The target was a ketosteroid isomerase homolog.

Target sequence: MNDERVIADLHERWVFGWDRREGDEPFDFRRVFGEFYDFGSPDVRLYDDFDPEHRVATSAAAYGEIWTPAFQEMISAHHAVDDGPHVLVSGDLAASTLRFVARIATPDGVTDIRTTTSLVWRRTPDGWRIVREHNSTQSLPSGEFDGRFGEDRQDSGPVSAG

Starting binder sequence: SRKRREALRRFRRELGRDTRRFLRAFRGFLEREREFDREQGGPTAESRRYFRQQAAGYFRWFIRKVRRALRRFLRAWAAA

Structure prediction before any mutation:
């Protein structure tokens, strides 16, 4: 598999890695995202505007701490790729950009979002790892992407646990 | 009554299923954390903090499932 396909597969798995249904085991940052980050690296810059404090994490451990509370509040999350991944590879660095849509349920309700993600990857002896990350999210009108989220949940039941 | 016996059987099945799911998930968590610490040259203060936080999460998840199964049982028992 060439490097462009490897990076594209990694970015897609990064998107779908936090898919969840109600009742699934708790979010665990290392379980879900551990393969994508180098926890020993002192040289990462990781940002997602979904963080209301708009922090830039300088380690993968710090990034996991930012996300763990929010992800532990999610009841369900379903994703679909809207555009990309678009990949550039140059030696031991790669850049990929992808846009996904997601339907996220929390105790406060259901939100549809569209997120544009840009990742820079560095080749290591153990594989490619994210070194730069920037995500930007916008809210979508309710219902616009019905049927896009791989819904094996075509049951007629309510979204909340019964 | 027949309905009460059904409620008890369902509760036992649900509890068994929930326990097996918890044990499988928790064992997987333990194995991942052992490997993570090994690859980093041993446990650190950070990895110990993460372990405590995540272990508590797995136990809370299991307790919620058991409580839900128990409530379903009690409602079915009372309704019979």
């Amino acid at each position: 598999m060439n490097d462009e396909r490897v990076i594209a597969d990694l970015h897609e798995r990064w998107v779908f890695g936090w898919d969840r249904r109600e009742g699934d085991e708790p979010f665990d940052f290392r379980r879900v995202f551990g393969e994508f980050y180098d926890f020993g690296s002192p040289d990462v810059r990781l940002y997602d505007d979904f963080d209301p404090e708009h922090r830039v994490a300088t380690s993968a451990a710090a990034y996991g701490e930012i996300w763990t509370p929010a992800f532990q509040e999610m009841i369900s999350a379903h994703h679909a790729v809207d555009d990309g991944p678009h990949v550039l590879v140059s030696g031991d660095l790669a850049a990929s950009t992808l846009r996904f849509v997601a339907r996220i349920a929390t105790p406060d309700g259901v939100t549809d979002i569209r997120t544009t993600t840009s990742l820079v990857w560095r080749r290591t002896p153990d594989g490619w790892r994210i070194v730069r990350e920037h995500n930007s999210t916008q809210s979508l009108p309710s219902g616009e992407f019905d049927g896009r989220f791989g819904e094996d949940r075509q049951d007629s039941g309510p979204v909340s646990a019964g | 009554s027949r309905k009460r016996r059904e409620a008890l059987r369902r509760f036992r099945r649900e509890l068994g299923r929930d326990t097996r799911r918890f044990l499988r998930a928790f064992r997987g968590f333990l194995e991942r954390e052992r490997e993570f610490d090994r690859e980093q040259g041993g446990p650190t203060a950070e990895s110990r903090r993460y372990f405590r936080q995540q272990a508590a999460g797995y136990f809370r998840w299991f307790i919620r499932k058991v409580r839900r199964a128990l409530r379903r049982f009690l409602r079915a028992w009372a309704a019979a």

All structures and binding effects described here are computed estimates that experiments would need to confirm.

## Variant 1: position 36

The first substitution was F to Y at position 36, in binder helix 1, where F36 packed against target R30 and F39. The predicted result was a gain in affinity, and Y36 was carried forward. Tyrosine kept both contacts, while binder E46 gained a salt bridge to target R30. The added hydroxyl may have suited the polar surroundings of that arginine.

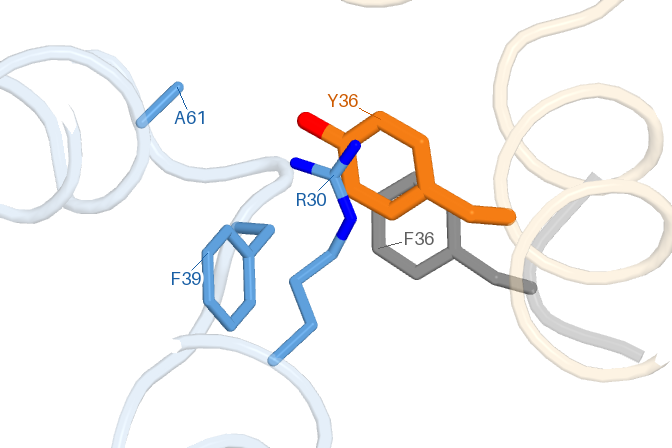
F to Y at position 36 near target R30, F39 and A61, with the old side chain gray, the new one orange and target residues blue. Only one of the repeated predictions is pictured each time, with dashes for its possible hydrogen bonds; only those that persist from model to model count as bonds in the text.

## Variant 2: position 40

Q to M at position 40 replaced a helix 1 residue with no stable target contact. The modelled hold on the target tightened, and M40 was retained. Methionine packed against target loop residues F39 and G40, probably extending the nonpolar contact beside binder Y36. Binder E33 also lost a like-charge approach to target D28.

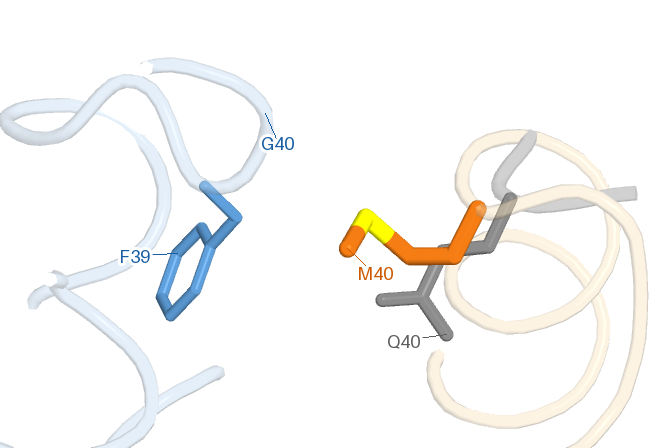
Q to M at position 40, with target F39 and G40.

## Variant 3: position 12

R to L at position 12 altered another helix 1 residue lacking steady contact with the target. Its predicted influence on binding was neutral, and R12 stayed. Leucine made no lasting contact either, consistent with a position outside the interface.

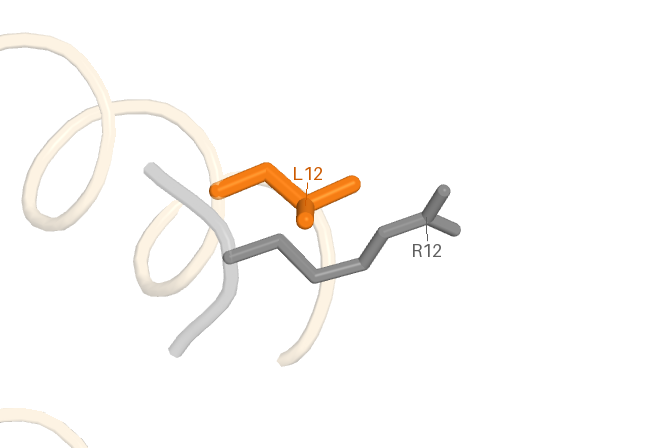
R to L at position 12, with no target residue close enough to draw.

## Variant 4: position 60

R to H at position 60, in helix 2, replaced an arginine that only grazed target Q72. The prediction was no real difference, so R60 was kept. Histidine had no stable contact, suggesting that the original one contributed little.

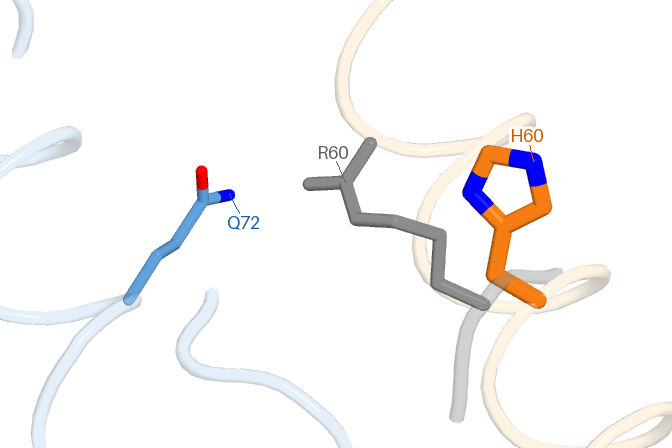
R to H at position 60, with target Q72.

## Variant 5: position 46

E to L at position 46 replaced a helix 2 glutamate that formed a salt bridge with target R30, packed against A61 and lay near the like-charged E65. The variant was predicted to bind far worse than the best design so far and was discarded. Leucine packed against target A61 and E65 but could not pair with R30, and binder E33 again approached target D28. Nonpolar packing apparently did not compensate for the lost charge pair.

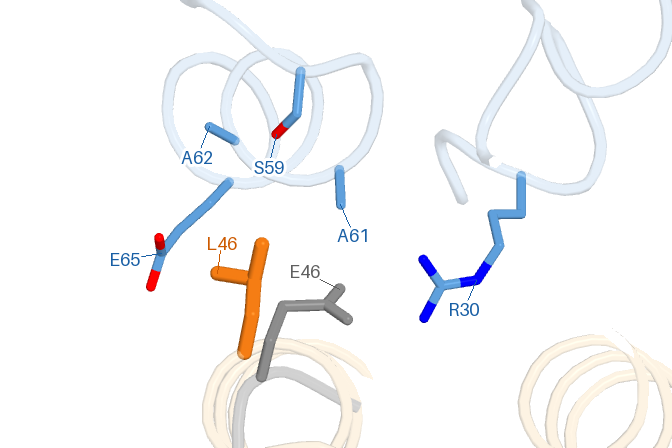
E to L at position 46, with target R30, S59, A61, A62 and E65.

## Variant 6: position 54

Q to D at position 54 changed a helix 2 residue that hydrogen-bonded to target Q72 and the F27 backbone and packed against D28. The substitution was classed as strongly lowering predicted affinity and was rejected. Aspartate lost these interactions and placed a negative charge beside target D28, a likely source of repulsion. Binder Y50 also lost its hydrogen bond to D28, and binder E46 exchanged its bridge to target R30 for a hydrogen bond to the A62 backbone.

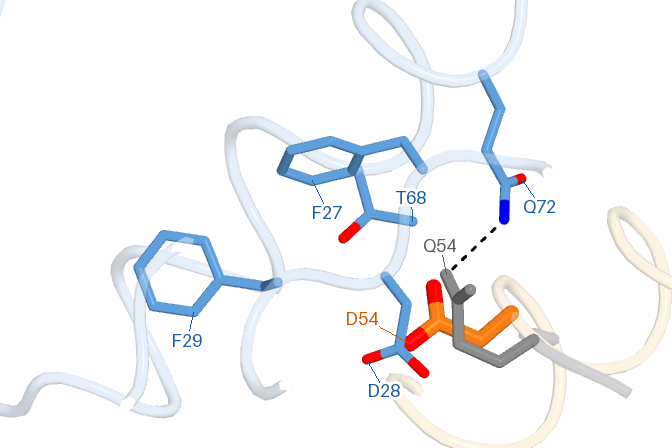
Q to D at position 54, with target F27, D28, F29, T68 and Q72.

## Variant 7: position 46

E to A at position 46 shortened the side chain that paired with target R30 and lay against A61, near E65. The computed outcome was a loss in affinity, and E46 remained. Alanine made no steady contact, and binder E33 again sat near target D28. Both replacements removed the R30 bridge, implying that it mattered, although the contacts did not explain why leucine fared worse.

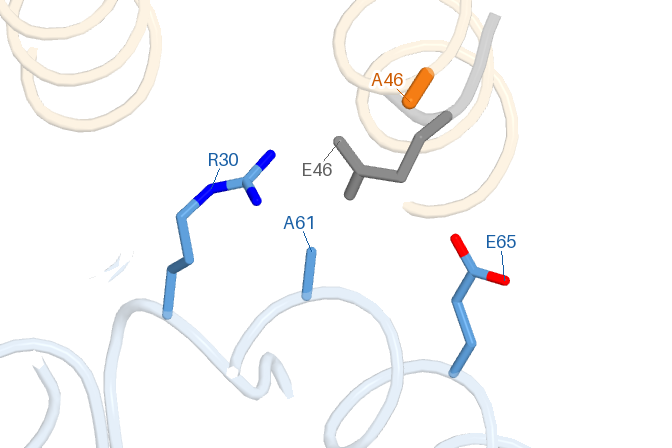
E to A at position 46, with target R30, A61 and E65.

## Variant 8: position 33

E to Q at position 33, in helix 1, neutralized the binder's other salt-bridge partner for target R30. The predicted grip was looser than that of the best design so far, which stood. Glutamine, though similar in size, held no stable contact, pointing to charge as the useful property here.

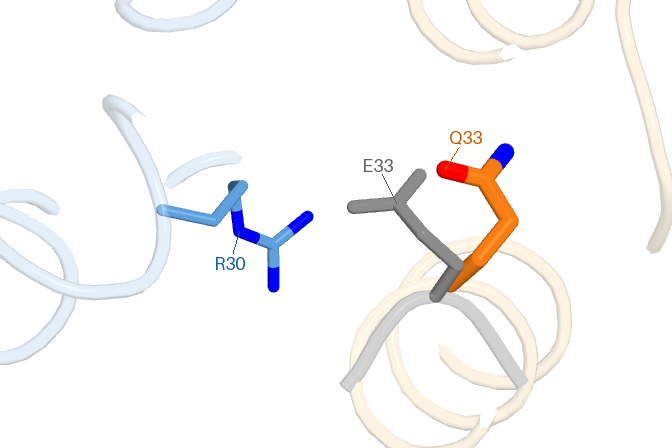
E to Q at position 33, with target R30.

## Variant 9: position 33

E to R at position 33 reversed the charge of that same partner of target R30. This strongly disfavored binding in the model and was not adopted. R33 made no steady contact, and the interface rearranged. Binder E46 lost target R30 and A61, and binder Y50 lost its hydrogen bond to D28. Binder E39 now paired with R30, while binder R32 packed against R30 and Y36 against A61. Repulsion between the introduced arginine and target R30 may explain the greater loss than with glutamine.

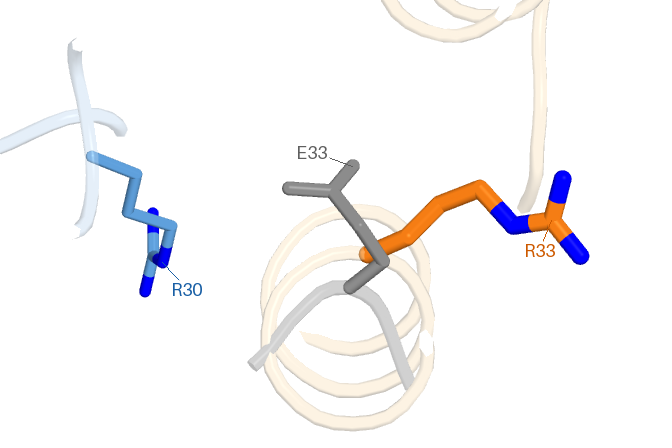
E to R at position 33, with target R30.

## Variant 10: position 32

R to F at position 32 replaced a helix 1 arginine that formed a salt bridge with target D28 and packed against R31 despite their like charges. The computed verdict was far worse, and R32 was kept. The complex could not be modelled reliably, so new contacts could not be assigned. Losing the bridge to D28 was a plausible but uncertain cause.

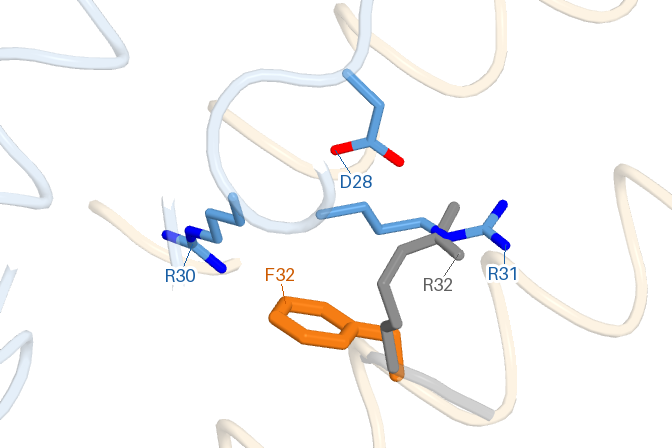
R to F at position 32, with target D28, R30 and R31.

## Variant 11: position 49

R to M at position 49, in helix 2, replaced the binder's salt-bridge partner for target E65. Expected binding was on par with the best design so far, which remained unchanged. Methionine formed no lasting contact, so this bridge appeared dispensable, unlike those to target R30.

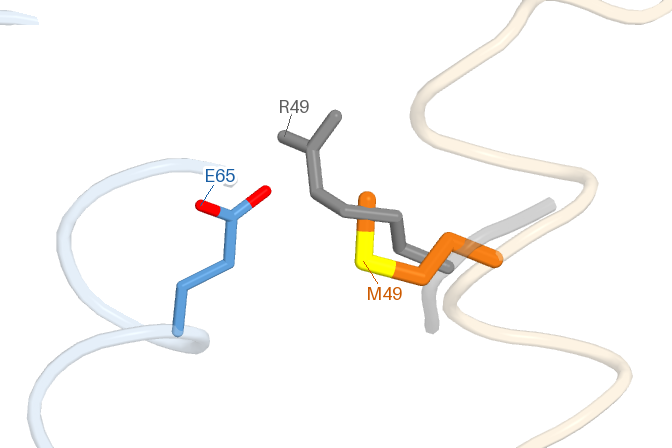
R to M at position 49, with target E65.

## Variant 12: position 54

Q to N at position 54 shortened the amide that contacted target F27, D28 and Q72. The variant was classed as preserving predicted affinity, and Q54 stayed. Asparagine only brushed target F27, D28, T68 and Q72. Because it was tolerated without glutamine's hydrogen bonds, the penalty for the similarly sized aspartate probably came from charge.

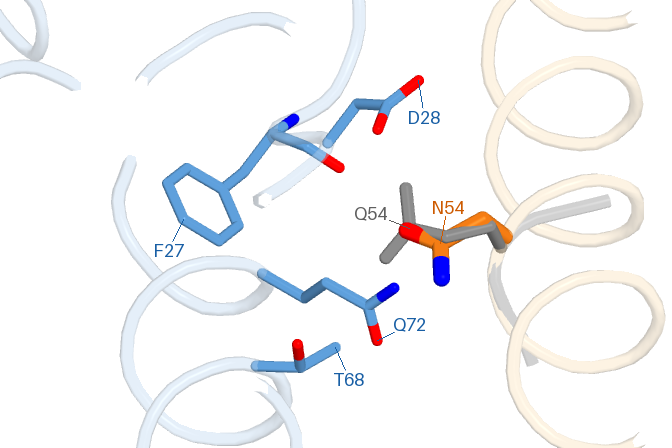
Q to N at position 54, with target F27, D28, T68 and Q72.

## Variant 13: position 57

G to E at position 57 added a side chain in helix 2, where glycine made only marginal contact with target P26 and Q72. The model indicated a gain in affinity, and E57 joined Y36 and M40 in the best design so far. Glutamate packed against both target residues without forming a salt bridge. It probably helped by filling space, and perhaps by stabilizing the helix relative to glycine.

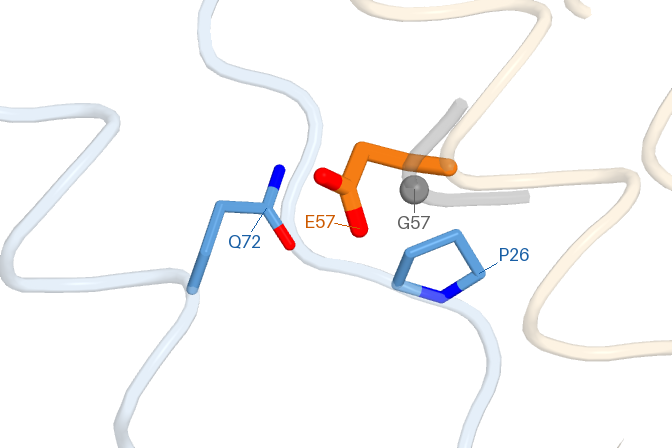
G to E at position 57, with target P26 and Q72.

## Variant 14: position 36

Y to F at position 36 restored the starting residue at the site touching target R30 and F39. The modelled hold loosened, so Y36 was retained. Phenylalanine packed against the same residues. The result supported the earlier preference for tyrosine, but the unchanged contacts did not explain it.

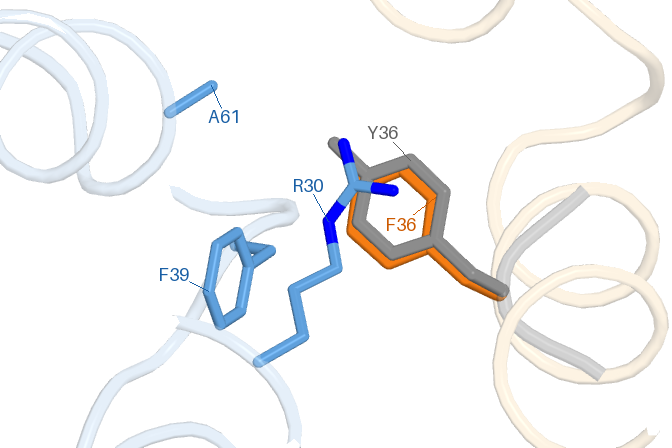
Y to F at position 36, with target R30, F39 and A61.

## Variant 15: position 61

W to K at position 61 replaced a helix 2 tryptophan that packed along target loop residues D24, E25 and P26 and hydrogen-bonded to the G23 and D24 backbone. Predicted binding was heavily disfavored, and W61 stayed. Lysine kept the D24 backbone bond and packed against G23 and P26, but lay near the like-charged target R20. Binder A25 and K65 gained packing and a salt bridge, respectively, with target E25. These apparently could not replace the broad indole surface.

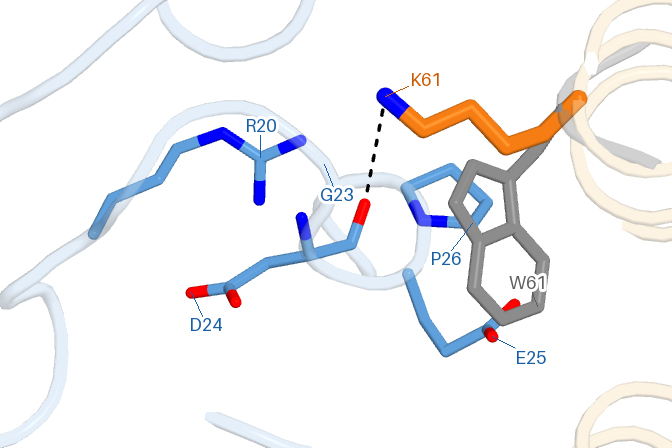
W to K at position 61, with target R20, G23, D24, E25 and P26.

## Final design and target preferences

The best design overall combined F to Y at position 36, Q to M at position 40 and G to E at position 57. It was predicted to bind far better than the starting design, with a confidently modelled interface.

Final binder sequence: SRKRREALRRFRRELGRDTRRFLRAFRGFLEREREYDREMGGPTAESRRYFRQQAAEYFRWFIRKVRRALRRFLRAWAAA

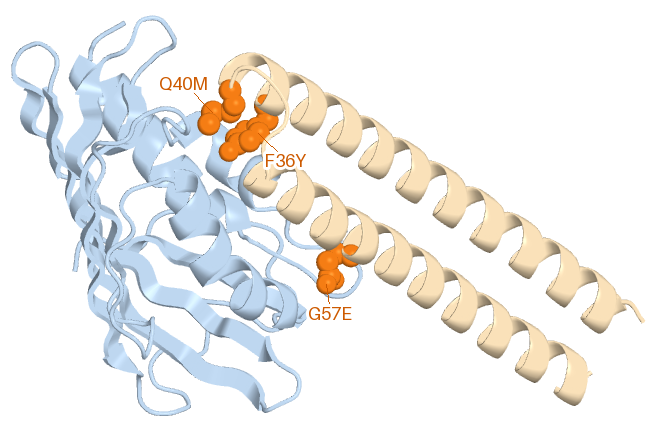
The final complex, with the target pale blue, the binder pale orange and side chains that differ from the start as orange spheres.

The predictions favored acidic residues at binder positions 33 and 46, both pairing with target R30, and arginine at 32 opposite target D28. Near target F39, they favored tyrosine at 36 and methionine at 40. Along the target loop from G23 to D28, they favored tryptophan at 61, a neutral amide at 54 and glutamate over glycine at 57. Binder Y50, Y58 and K65 also hydrogen-bonded to this loop, but were not varied. Positions 12, 49 and 60 each tolerated the one replacement tried.

The changes to avoid, according to the predictions, were removing or reversing a charge paired with target R30, placing an acid at 54 beside target D28, and exchanging binder R32 for phenylalanine or W61 for lysine.